# A nanobody against a Kribbella glycosyl transferase family 28 protein

The target is a glycosyl transferase family 28 C-terminal domain-containing protein from Kribbella.

Target sequence: MNEWDVLVILGTDHHRFDRLVGWVDDFLELPGNEARTALVQLGSTTAPRRAQGVGIVAYDELQALMRRSTAVVTHGGPATMLEVRKQGRKPVVVPRDPLLNEHVDQHQQEFSRRMGAMGLVTLCEDRATFLAAVSAVLADPAAHTVSAEENHRDSLQLMAAVDVTGRIIDGLAVQHARRRLRTP

Starting nanobody: EVQLVESGGGLVQPGGSLRLSCAASGRISSIGAAAWYRQAPGKGRELVAGITKDGRTNYADSVKGRFTISRDNAKNTLYLQMNSLRPEDTAVYYCAATIYFSPSDRAFDARFMNYWGQGTLVTVSS

This is the structural model for those sequences.
Amino acid sequence: MNEWDVLVILGTDHHRFDRLVGWVDDFLELPGNEARTALVQLGSTTAPRRAQGVGIVAYDELQALMRRSTAVVTHGGPATMLEVRKQGRKPVVVPRDPLLNEHVDQHQQEFSRRMGAMGLVTLCEDRATFLAAVSAVLADPAAHTVSAEENHRDSLQLMAAVDVTGRIIDGLAVQHARRRLRTP
Amino acid sequence: EVQLVESGGGLVQPGGSLRLSCAASGRISSIGAAAWYRQAPGKGRELVAGITKDGRTNYADSVKGRFTISRDNAKNTLYLQMNSLRPEDTAVYYCAATIYFSPSDRAFDARFMNYWGQGTLVTVSS
């Protein structure tokens, strides 16, 4: 079972995400990164110039790759971001952009920005931010891990922030905080 | 989920030829590259020759011009044709395959090989 410096998950969307694959290759081409390894789970996207690729893998194998990779880079899919956190990593997120024909709408961008504002992911919407974010994870991996306790606490906060049906209420987080303040 | 079985090893005189075969079965469509490695007694395992899914090949300097890697996709078989054999070629030869695609000679880094055959012994001796 292989370990990777960088795992990149493009999702199953039929739209190409060549922009992100290009940024990953740019990272590997930076001076000092000659020995770094990156694995891209490919879909409709062109094979990388420098990174290694893999086709579709079983879900449990993808989970194992998340745990065995130092930096995990994802597209803006909510389910993927949550799974990466569950597997103990704070994801670096590059949301697909419908203006670049990478997705049909802005849902990934809007959700990713909200999660970034809450500190739950490292949001990257441009190349320079992406290169810096990946470098920072590799320089200090422990600062970018997520414990099971953190993930549980953050999942309650995330449910309050996520509006997949337009009906999630921020009050759930406030209600839980007030219960803890009211003595046992 | 991919099985590799080598055959074709044996005893051969210096200057002779031998062809190794590696039959693959299982989820072969997932293979991004395959290669032959060898390990002489008391030595580390080394790459001999590799071939990627798109047909790029790589050879160790010690075998260039003497060995040829090829594959037959209809038979799911990888071959190593070994000509002008020398005593230094004596080793156990292993077939290996990876699910990873790589744009460089790094495709044949043994650390990223997911599947290995059991090995076949080649002895080159008078």

Nothing here is measured in the lab: structures and outcomes alike are computed predictions.

## The CDR3 aromatics and their neighbours

The first trial changes the binder's phenylalanine 101 to glycine (numbering is sequential along each chain, not by an antibody scheme). Phe101, in CDR3, packs against target Gly53 and Val54 and shares a backbone hydrogen bond with Gly53. Relative to the starting design, the mutation greatly weakens the predicted association, and no reliable pose emerges. Glycine could still make that bond, so the likely costs are the missing ring and a floppier loop.

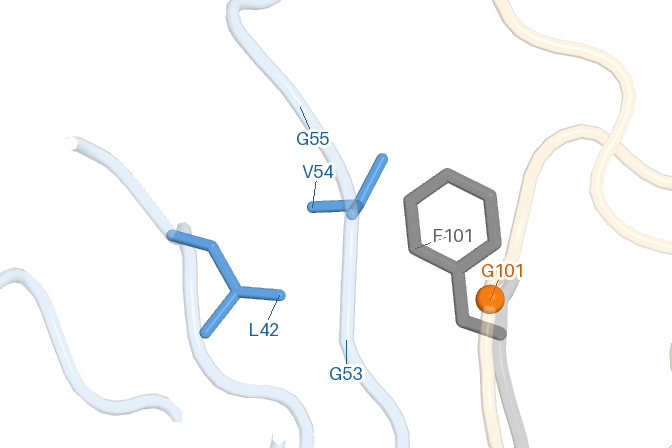
Phenylalanine 101 to glycine, overlaid on the earlier pose, with the old residue gray, the new one orange, and target Leu42, Gly53 and Val54 blue. In every panel, a dashed line is a polar contact in that particular model; the description keeps to bonds found in a majority of the models.

Next come isoleucine 99 to leucine and proline 103 to valine, both in CDR3. Ile99 rests on target Val54, and Pro103 on target Arg49 and Arg50. Predicted affinity falls sharply, and the binder's placement becomes uncertain. Altered branching at 99 or lost rigidity at 103 could be responsible.

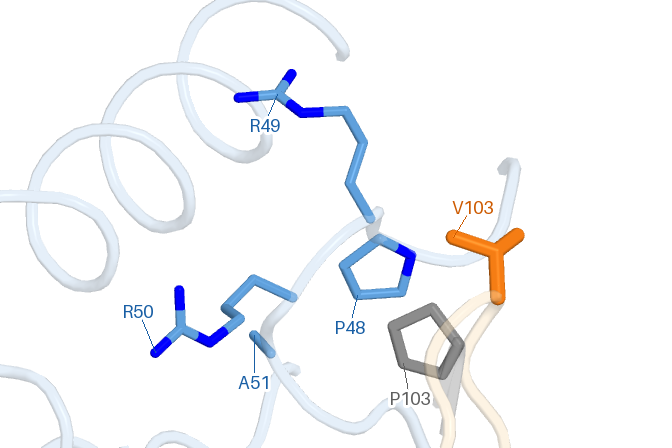
Proline 103 to valine, beside target Pro48 through Ala51.

The third trial takes tyrosine 100 to arginine. This CDR3 tyrosine lies against target Asn2, Trp4, Leu39 and Val54, and hydrogen-bonds to Asn2. The calculations indicate that arginine strongly disfavors complex formation, leaving no trustworthy pose. A flexible, charged chain probably suits this largely hydrophobic patch poorly.

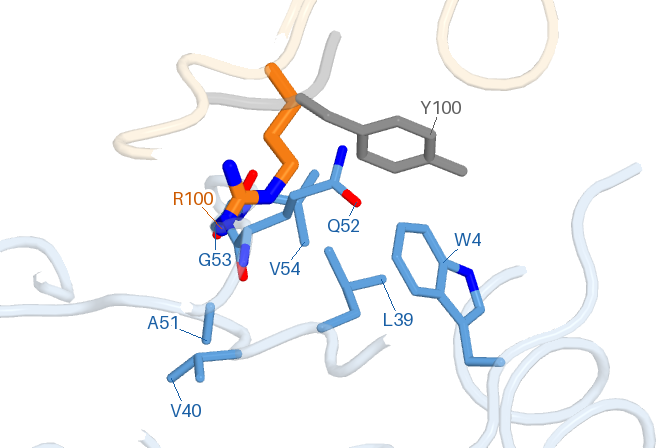
Tyrosine 100 to arginine, overlaid on the earlier pose near target Trp4, Leu39 and Val54.

Changing tyrosine 100 to phenylalanine keeps the ring that covers this patch and removes only the hydroxyl. Compared with the running best, still the starting design, the modelled association is much weaker. With no dependable pose to inspect, we can only infer that the hydroxyl matters, whether through the bond to target Asn2 or in some less direct way.

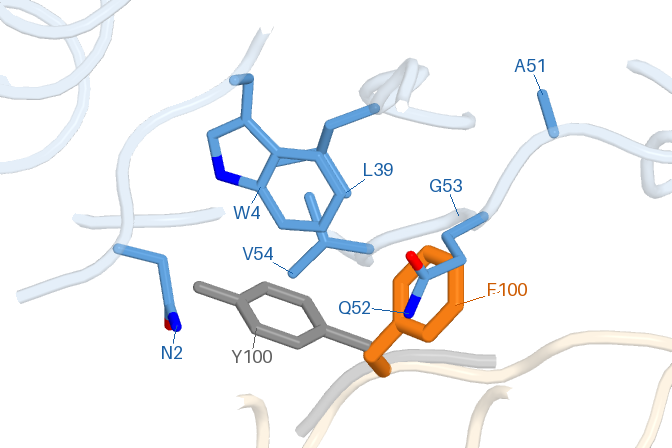
Tyrosine 100 to phenylalanine, overlaid on the earlier pose near target Asn2, Trp4 and Leu39.

The fifth trial combines phenylalanine 101 to glutamine with arginine 106 to aspartate. Phe101 covers target Gly53 and Val54, while Arg106, further along CDR3, hydrogen-bonds to the backbone of target Glu34 and sits near the like charge of target Arg50. Expected affinity drops steeply, and the complex cannot be modelled with confidence. Trading a ring for a polar amide is a plausible cause, though the mutations are not separated here.

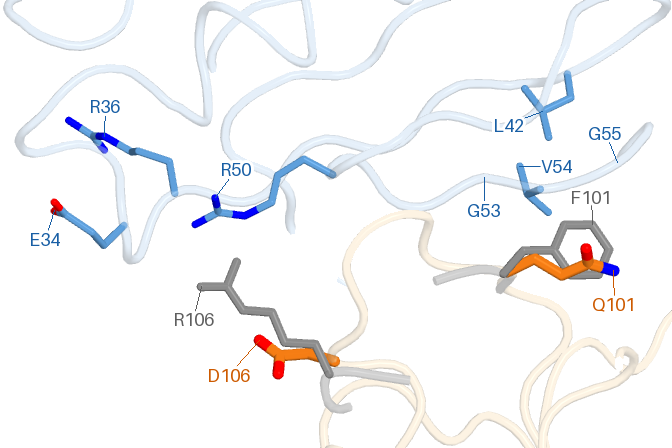
Phenylalanine 101 to glutamine and arginine 106 to aspartate, overlaid on the earlier pose near target Glu34, Arg50, Gly53 and Val54.

The same contacts are at stake with phenylalanine 101 to methionine and arginine 106 to tyrosine. The calculations strongly disfavor this complex and again give no settled pose. Hydrophobicity without a flat ring may be insufficient at 101, but the tyrosine could also be at fault.

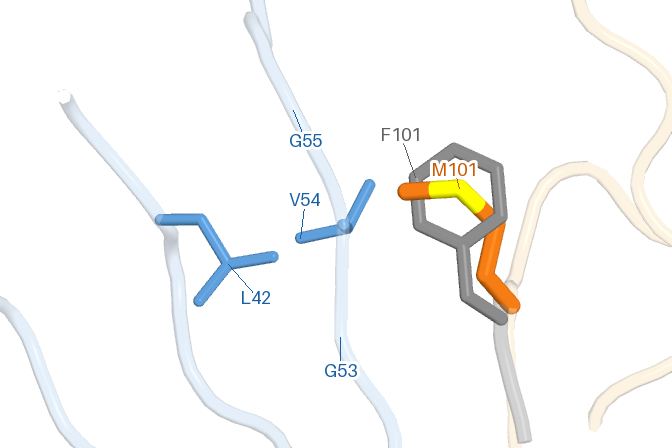
Phenylalanine 101 to methionine, beside target Leu42, Gly53 and Val54.

## CDR3 along the target's loop and strand

The seventh trial makes two CDR3 mutations, proline 103 to arginine and arginine 111 to lysine. Pro103 lies on target Arg49 and Arg50, and Arg111 makes a backbone hydrogen bond to target Asn2. Relative to the starting design, the pair strengthens the predicted association, and this variant becomes the running best.

Arg103 hydrogen-bonds to the backbone of target Ala47, pairs backbone to backbone with Pro48, and packs against Pro48 and Arg49. Lys111 only grazes target Ala35 and Thr37. Nearby, binder Ser102 and Ser104 gain hydrogen bonds to the target backbone at Ala51 and Arg49, respectively. Proline has no amide hydrogen to donate, so replacing it plausibly lets the two loops zip together, although the lysine may contribute.

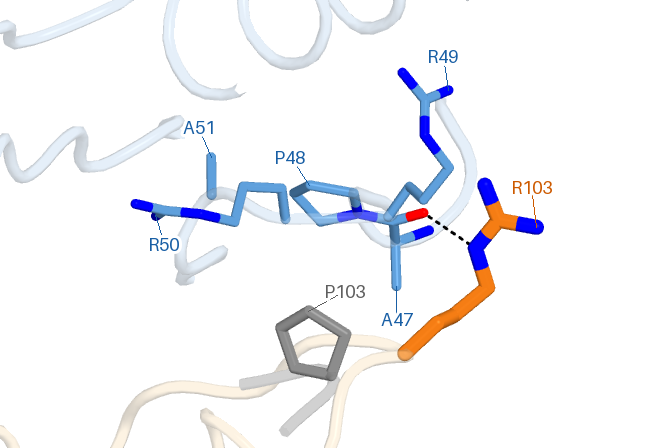
Proline 103 to arginine, beside target Ala47 through Ala51.

On that background come serine 102 to leucine and alanine 107 to threonine, also in CDR3. Ser102 hydrogen-bonds to the backbone of target Pro48 and Ala51 and lies against target Gln52, which Ala107 just brushes. Predicted affinity is far lower, with no credible pose. Leucine probably crowds a snug polar site while giving up the hydroxyl, but threonine's share is unknown.

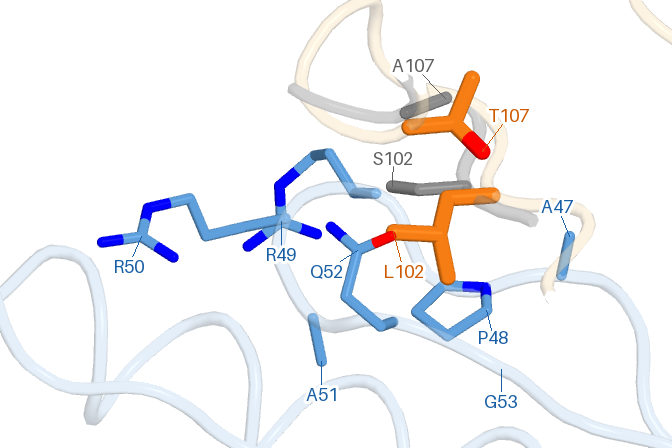
Serine 102 to leucine and alanine 107 to threonine, overlaid on the earlier pose near target Pro48, Ala51 and Gln52.

The ninth trial pairs isoleucine 99 to valine with phenylalanine 101 to tyrosine. Ile99 touches target Val54, and Phe101 now contacts target Leu42, Ala47, Gly53 and Val54. The calculations indicate that the pair disfavors complex formation. Val99 scarcely reaches the target, while Tyr101 keeps the backbone bond to target Gly53 but loses the Ala47 contact. Looser packing at either position could explain the decline.

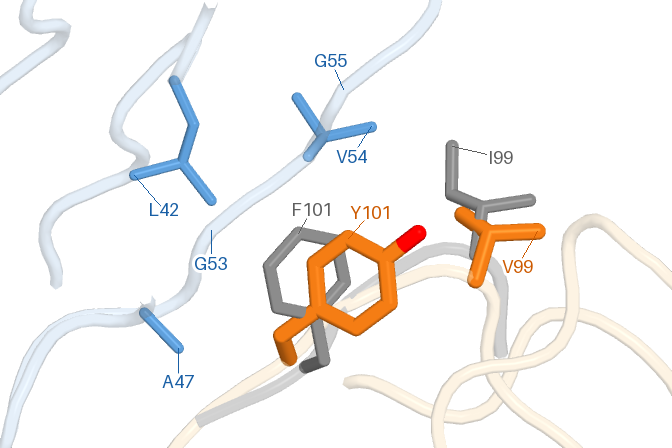
Isoleucine 99 to valine and phenylalanine 101 to tyrosine, beside target Leu42, Ala47, Gly53 and Val54.

Next is arginine 103 to valine, replacing the residue that engages target Ala47, Pro48 and Arg49. Against the running best, this weakens the modelled association. Val103 retains the backbone bond to target Pro48 and the contact with Arg49, but loses the Ala47 bond and the packing against Pro48. Arginine's long side chain therefore seems to contribute something beyond a free backbone amide.

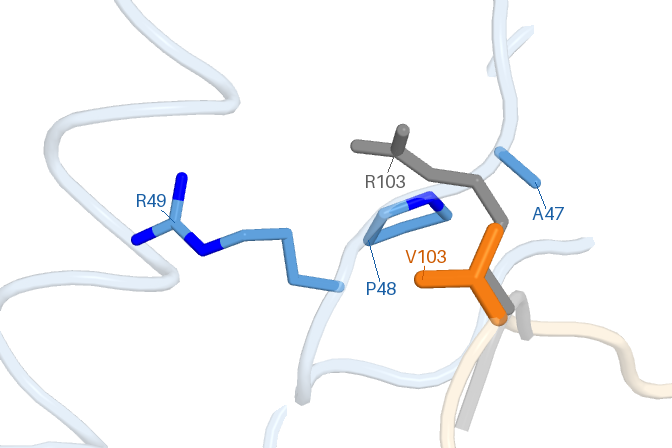
Arginine 103 to valine, beside target Ala47, Pro48 and Arg49.

The eleventh trial changes tyrosine 100 to aspartate. In the running best, the tyrosine nestles among target Trp4, Leu39, Gln52 and Val54. Computed affinity worsens greatly, and no clear binding position remains. Aspartate is probably too short to cover this surface, and its charge would be costly to bury.

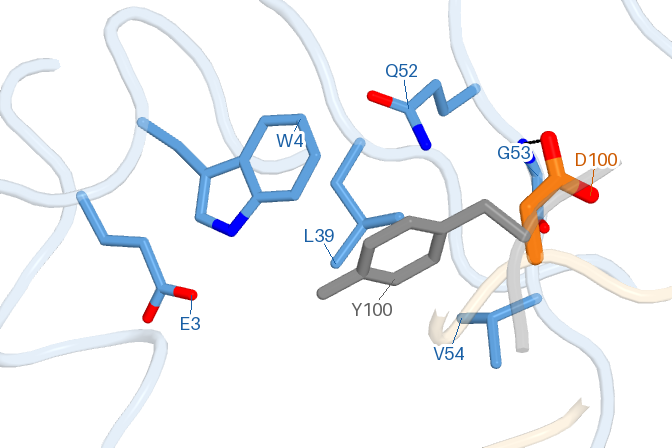
Tyrosine 100 to aspartate, beside target Trp4, Leu39, Gln52 and Val54.

Serine 102 to phenylalanine follows, a single mutation of the residue bonded to target Pro48 and Ala51. In the calculations it strongly disfavors the complex and leaves the pose unresolved. As the leucine variant suggested, this site seems to need a small side chain that can hydrogen-bond to the target backbone.

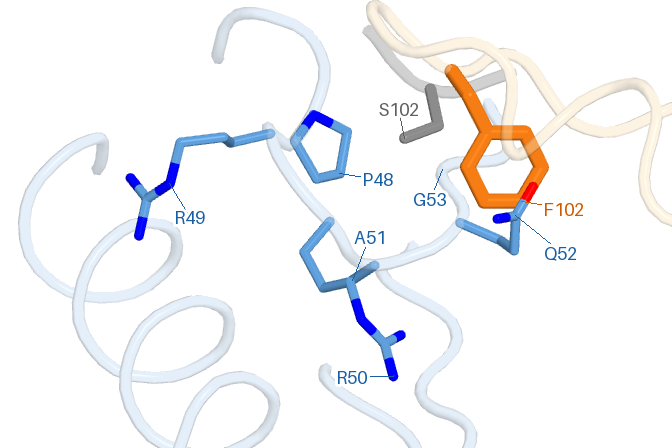
Serine 102 to phenylalanine, overlaid on the earlier pose near target Pro48, Ala51 and Gln52.

## The rim and core of the CDR3 contact

The thirteenth trial takes aspartate 109 to glycine, at a CDR3 position with no consistent target contact. The predicted association is essentially unaltered, and the running best keeps its aspartate. Gly109 makes no lasting contact either, which suggests that the interface does not depend on this carboxylate.

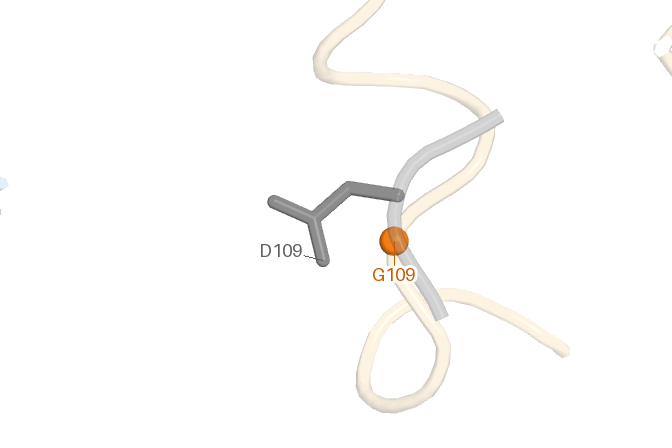
Aspartate 109 to glycine, with no target residue close enough to draw.

Then come arginine 106 to aspartate and aspartate 109 to arginine. Arg106 bonds to the backbone of target Glu34 but also presses against the positively charged target Arg50, while Asp109 has no steady partner on the target. Predicted affinity improves, and both mutations join the running best.

Asp106 lightly touches target Arg50 and Gln52, Arg109 finds no stable contact, and binder Phe101 gains packing against target Pro48. Relief of repulsion at 106 is the likeliest explanation, though neither mutation is tested alone. Since Asp106 is acceptable here, suspicion for the fifth trial falls more heavily on the glutamine at 101.

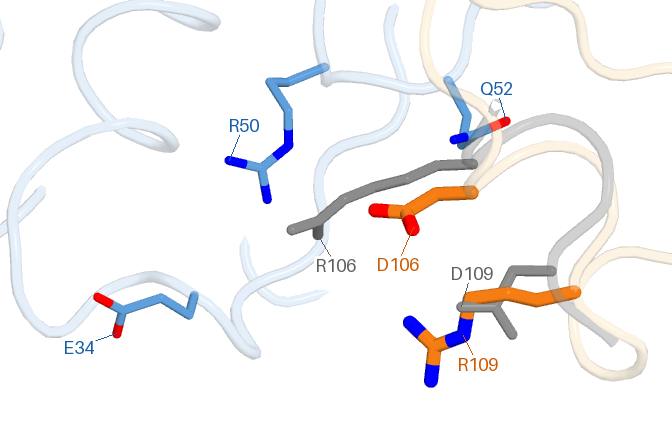
Arginine 106 to aspartate and aspartate 109 to arginine, with target Glu34, Arg50 and Gln52.

The fifteenth trial combines isoleucine 99 to glutamine with serine 104 to phenylalanine. Ile99 leans on target Val54, while Ser104 shares a backbone bond with target Arg49 and lies against Arg50. The calculations strongly disfavor complex formation and cannot place the binder reliably. A polar group against valine, a bulky ring between closely paired loops, or both could be the cause.

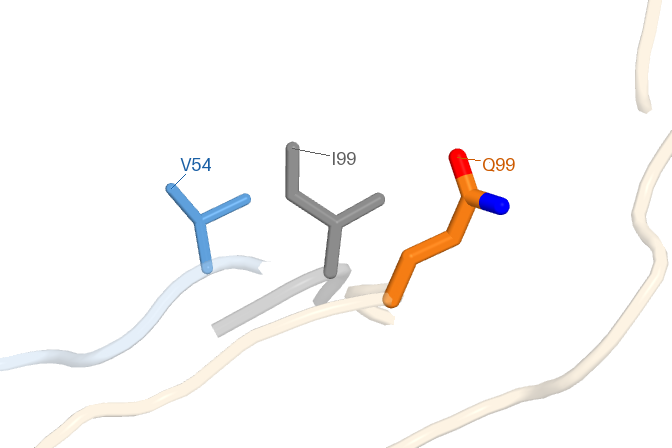
Isoleucine 99 to glutamine, overlaid on the earlier pose near target Val54.

Tyrosine 100 to phenylalanine now returns on the current background, where the ring contacts target Trp4, Leu39, Gln52 and Val54. Relative to the running best, it weakens the predicted association, though less severely than in the fourth trial. Phe100 keeps all these contacts, and binder Lys111 even gains a backbone hydrogen bond to target Asn2. The tyrosine shows no hydrogen bond to the target on this background, so the contacts do not explain the preference for its hydroxyl.

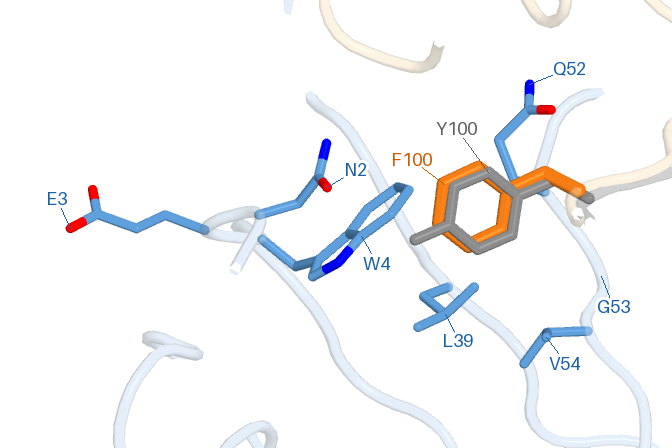
Tyrosine 100 to phenylalanine, beside target Asn2, Trp4, Leu39, Gln52 and Val54.

The next trial changes tyrosine 100 to valine, facing the same target patch. Expected affinity falls a long way, and the pose becomes unreliable. Valine is hydrophobic but small, so the patch appears to need the reach and broad face of a ring.

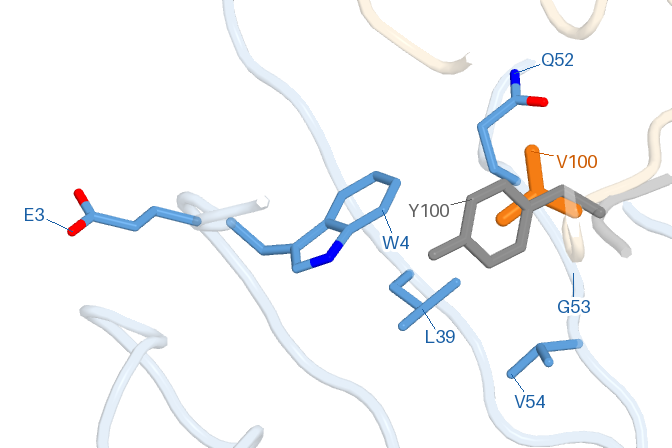
Tyrosine 100 to valine, beside target Trp4, Leu39, Gln52 and Val54.

The eighteenth trial takes alanine 107 to valine, where the alanine makes only glancing contact with target Gln52. The calculations indicate that valine favors complex formation, and it is carried forward. Val107 still only skims that glutamine, so its contacts offer no clear reason. A branched side chain might steady CDR3, but that is conjecture.

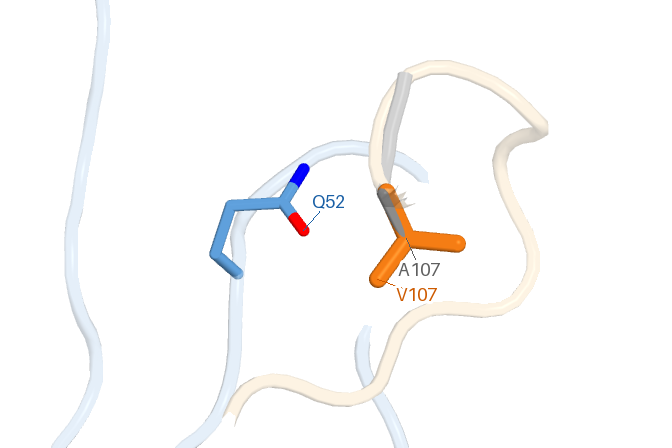
Alanine 107 to valine, beside target Gln52.

## The whole interface

This last variant is the best overall, with a confidently modelled interface and much better predicted binding than the start. It carries proline 103 to arginine, arginine 106 to aspartate, alanine 107 to valine, aspartate 109 to arginine and arginine 111 to lysine.

Final nanobody: EVQLVESGGGLVQPGGSLRLSCAASGRISSIGAAAWYRQAPGKGRELVAGITKDGRTNYADSVKGRFTISRDNAKNTLYLQMNSLRPEDTAVYYCAATIYFSRSDDVFRAKFMNYWGQGTLVTVSS

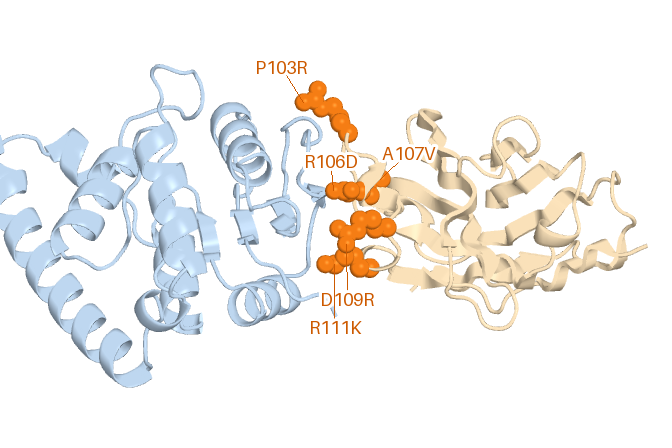
The whole final complex, with the target pale blue, the binder pale orange and the side chains that differ from the start as orange spheres.

The predictions favor a CDR3 that lays hydrophobic side chains across the target's strands. Ile99 meets target Val54, and Tyr100 covers target Trp4, Leu39, Gln52 and Val54. Phe101 spans target Leu42, Ala47, Pro48, Gly53 and Val54, with a backbone bond to Gly53. Binder Phe112, never varied, adds packing against target Trp4, Thr37 and Gln52.

Along the target's Ala47 to Ala51 loop, they favor close hydrogen bonding to the backbone, with a small serine at binder position 102, arginine over valine or probably proline at 103, and serine at 104. They also favor the combination that puts aspartate at 106, where it forms a salt bridge with target Arg50 in the final model, and valine over alanine at 107. Charge alone is an incomplete guide, since binder Arg103 is preferred despite lying near target Arg49.

The changes they most clearly disfavor are any tested replacement of the binder's Tyr100, loss of the ring at 101, and bulk at 102. Substitutions at 99 and a large residue at 104 also look risky, although those are seen only alongside other mutations.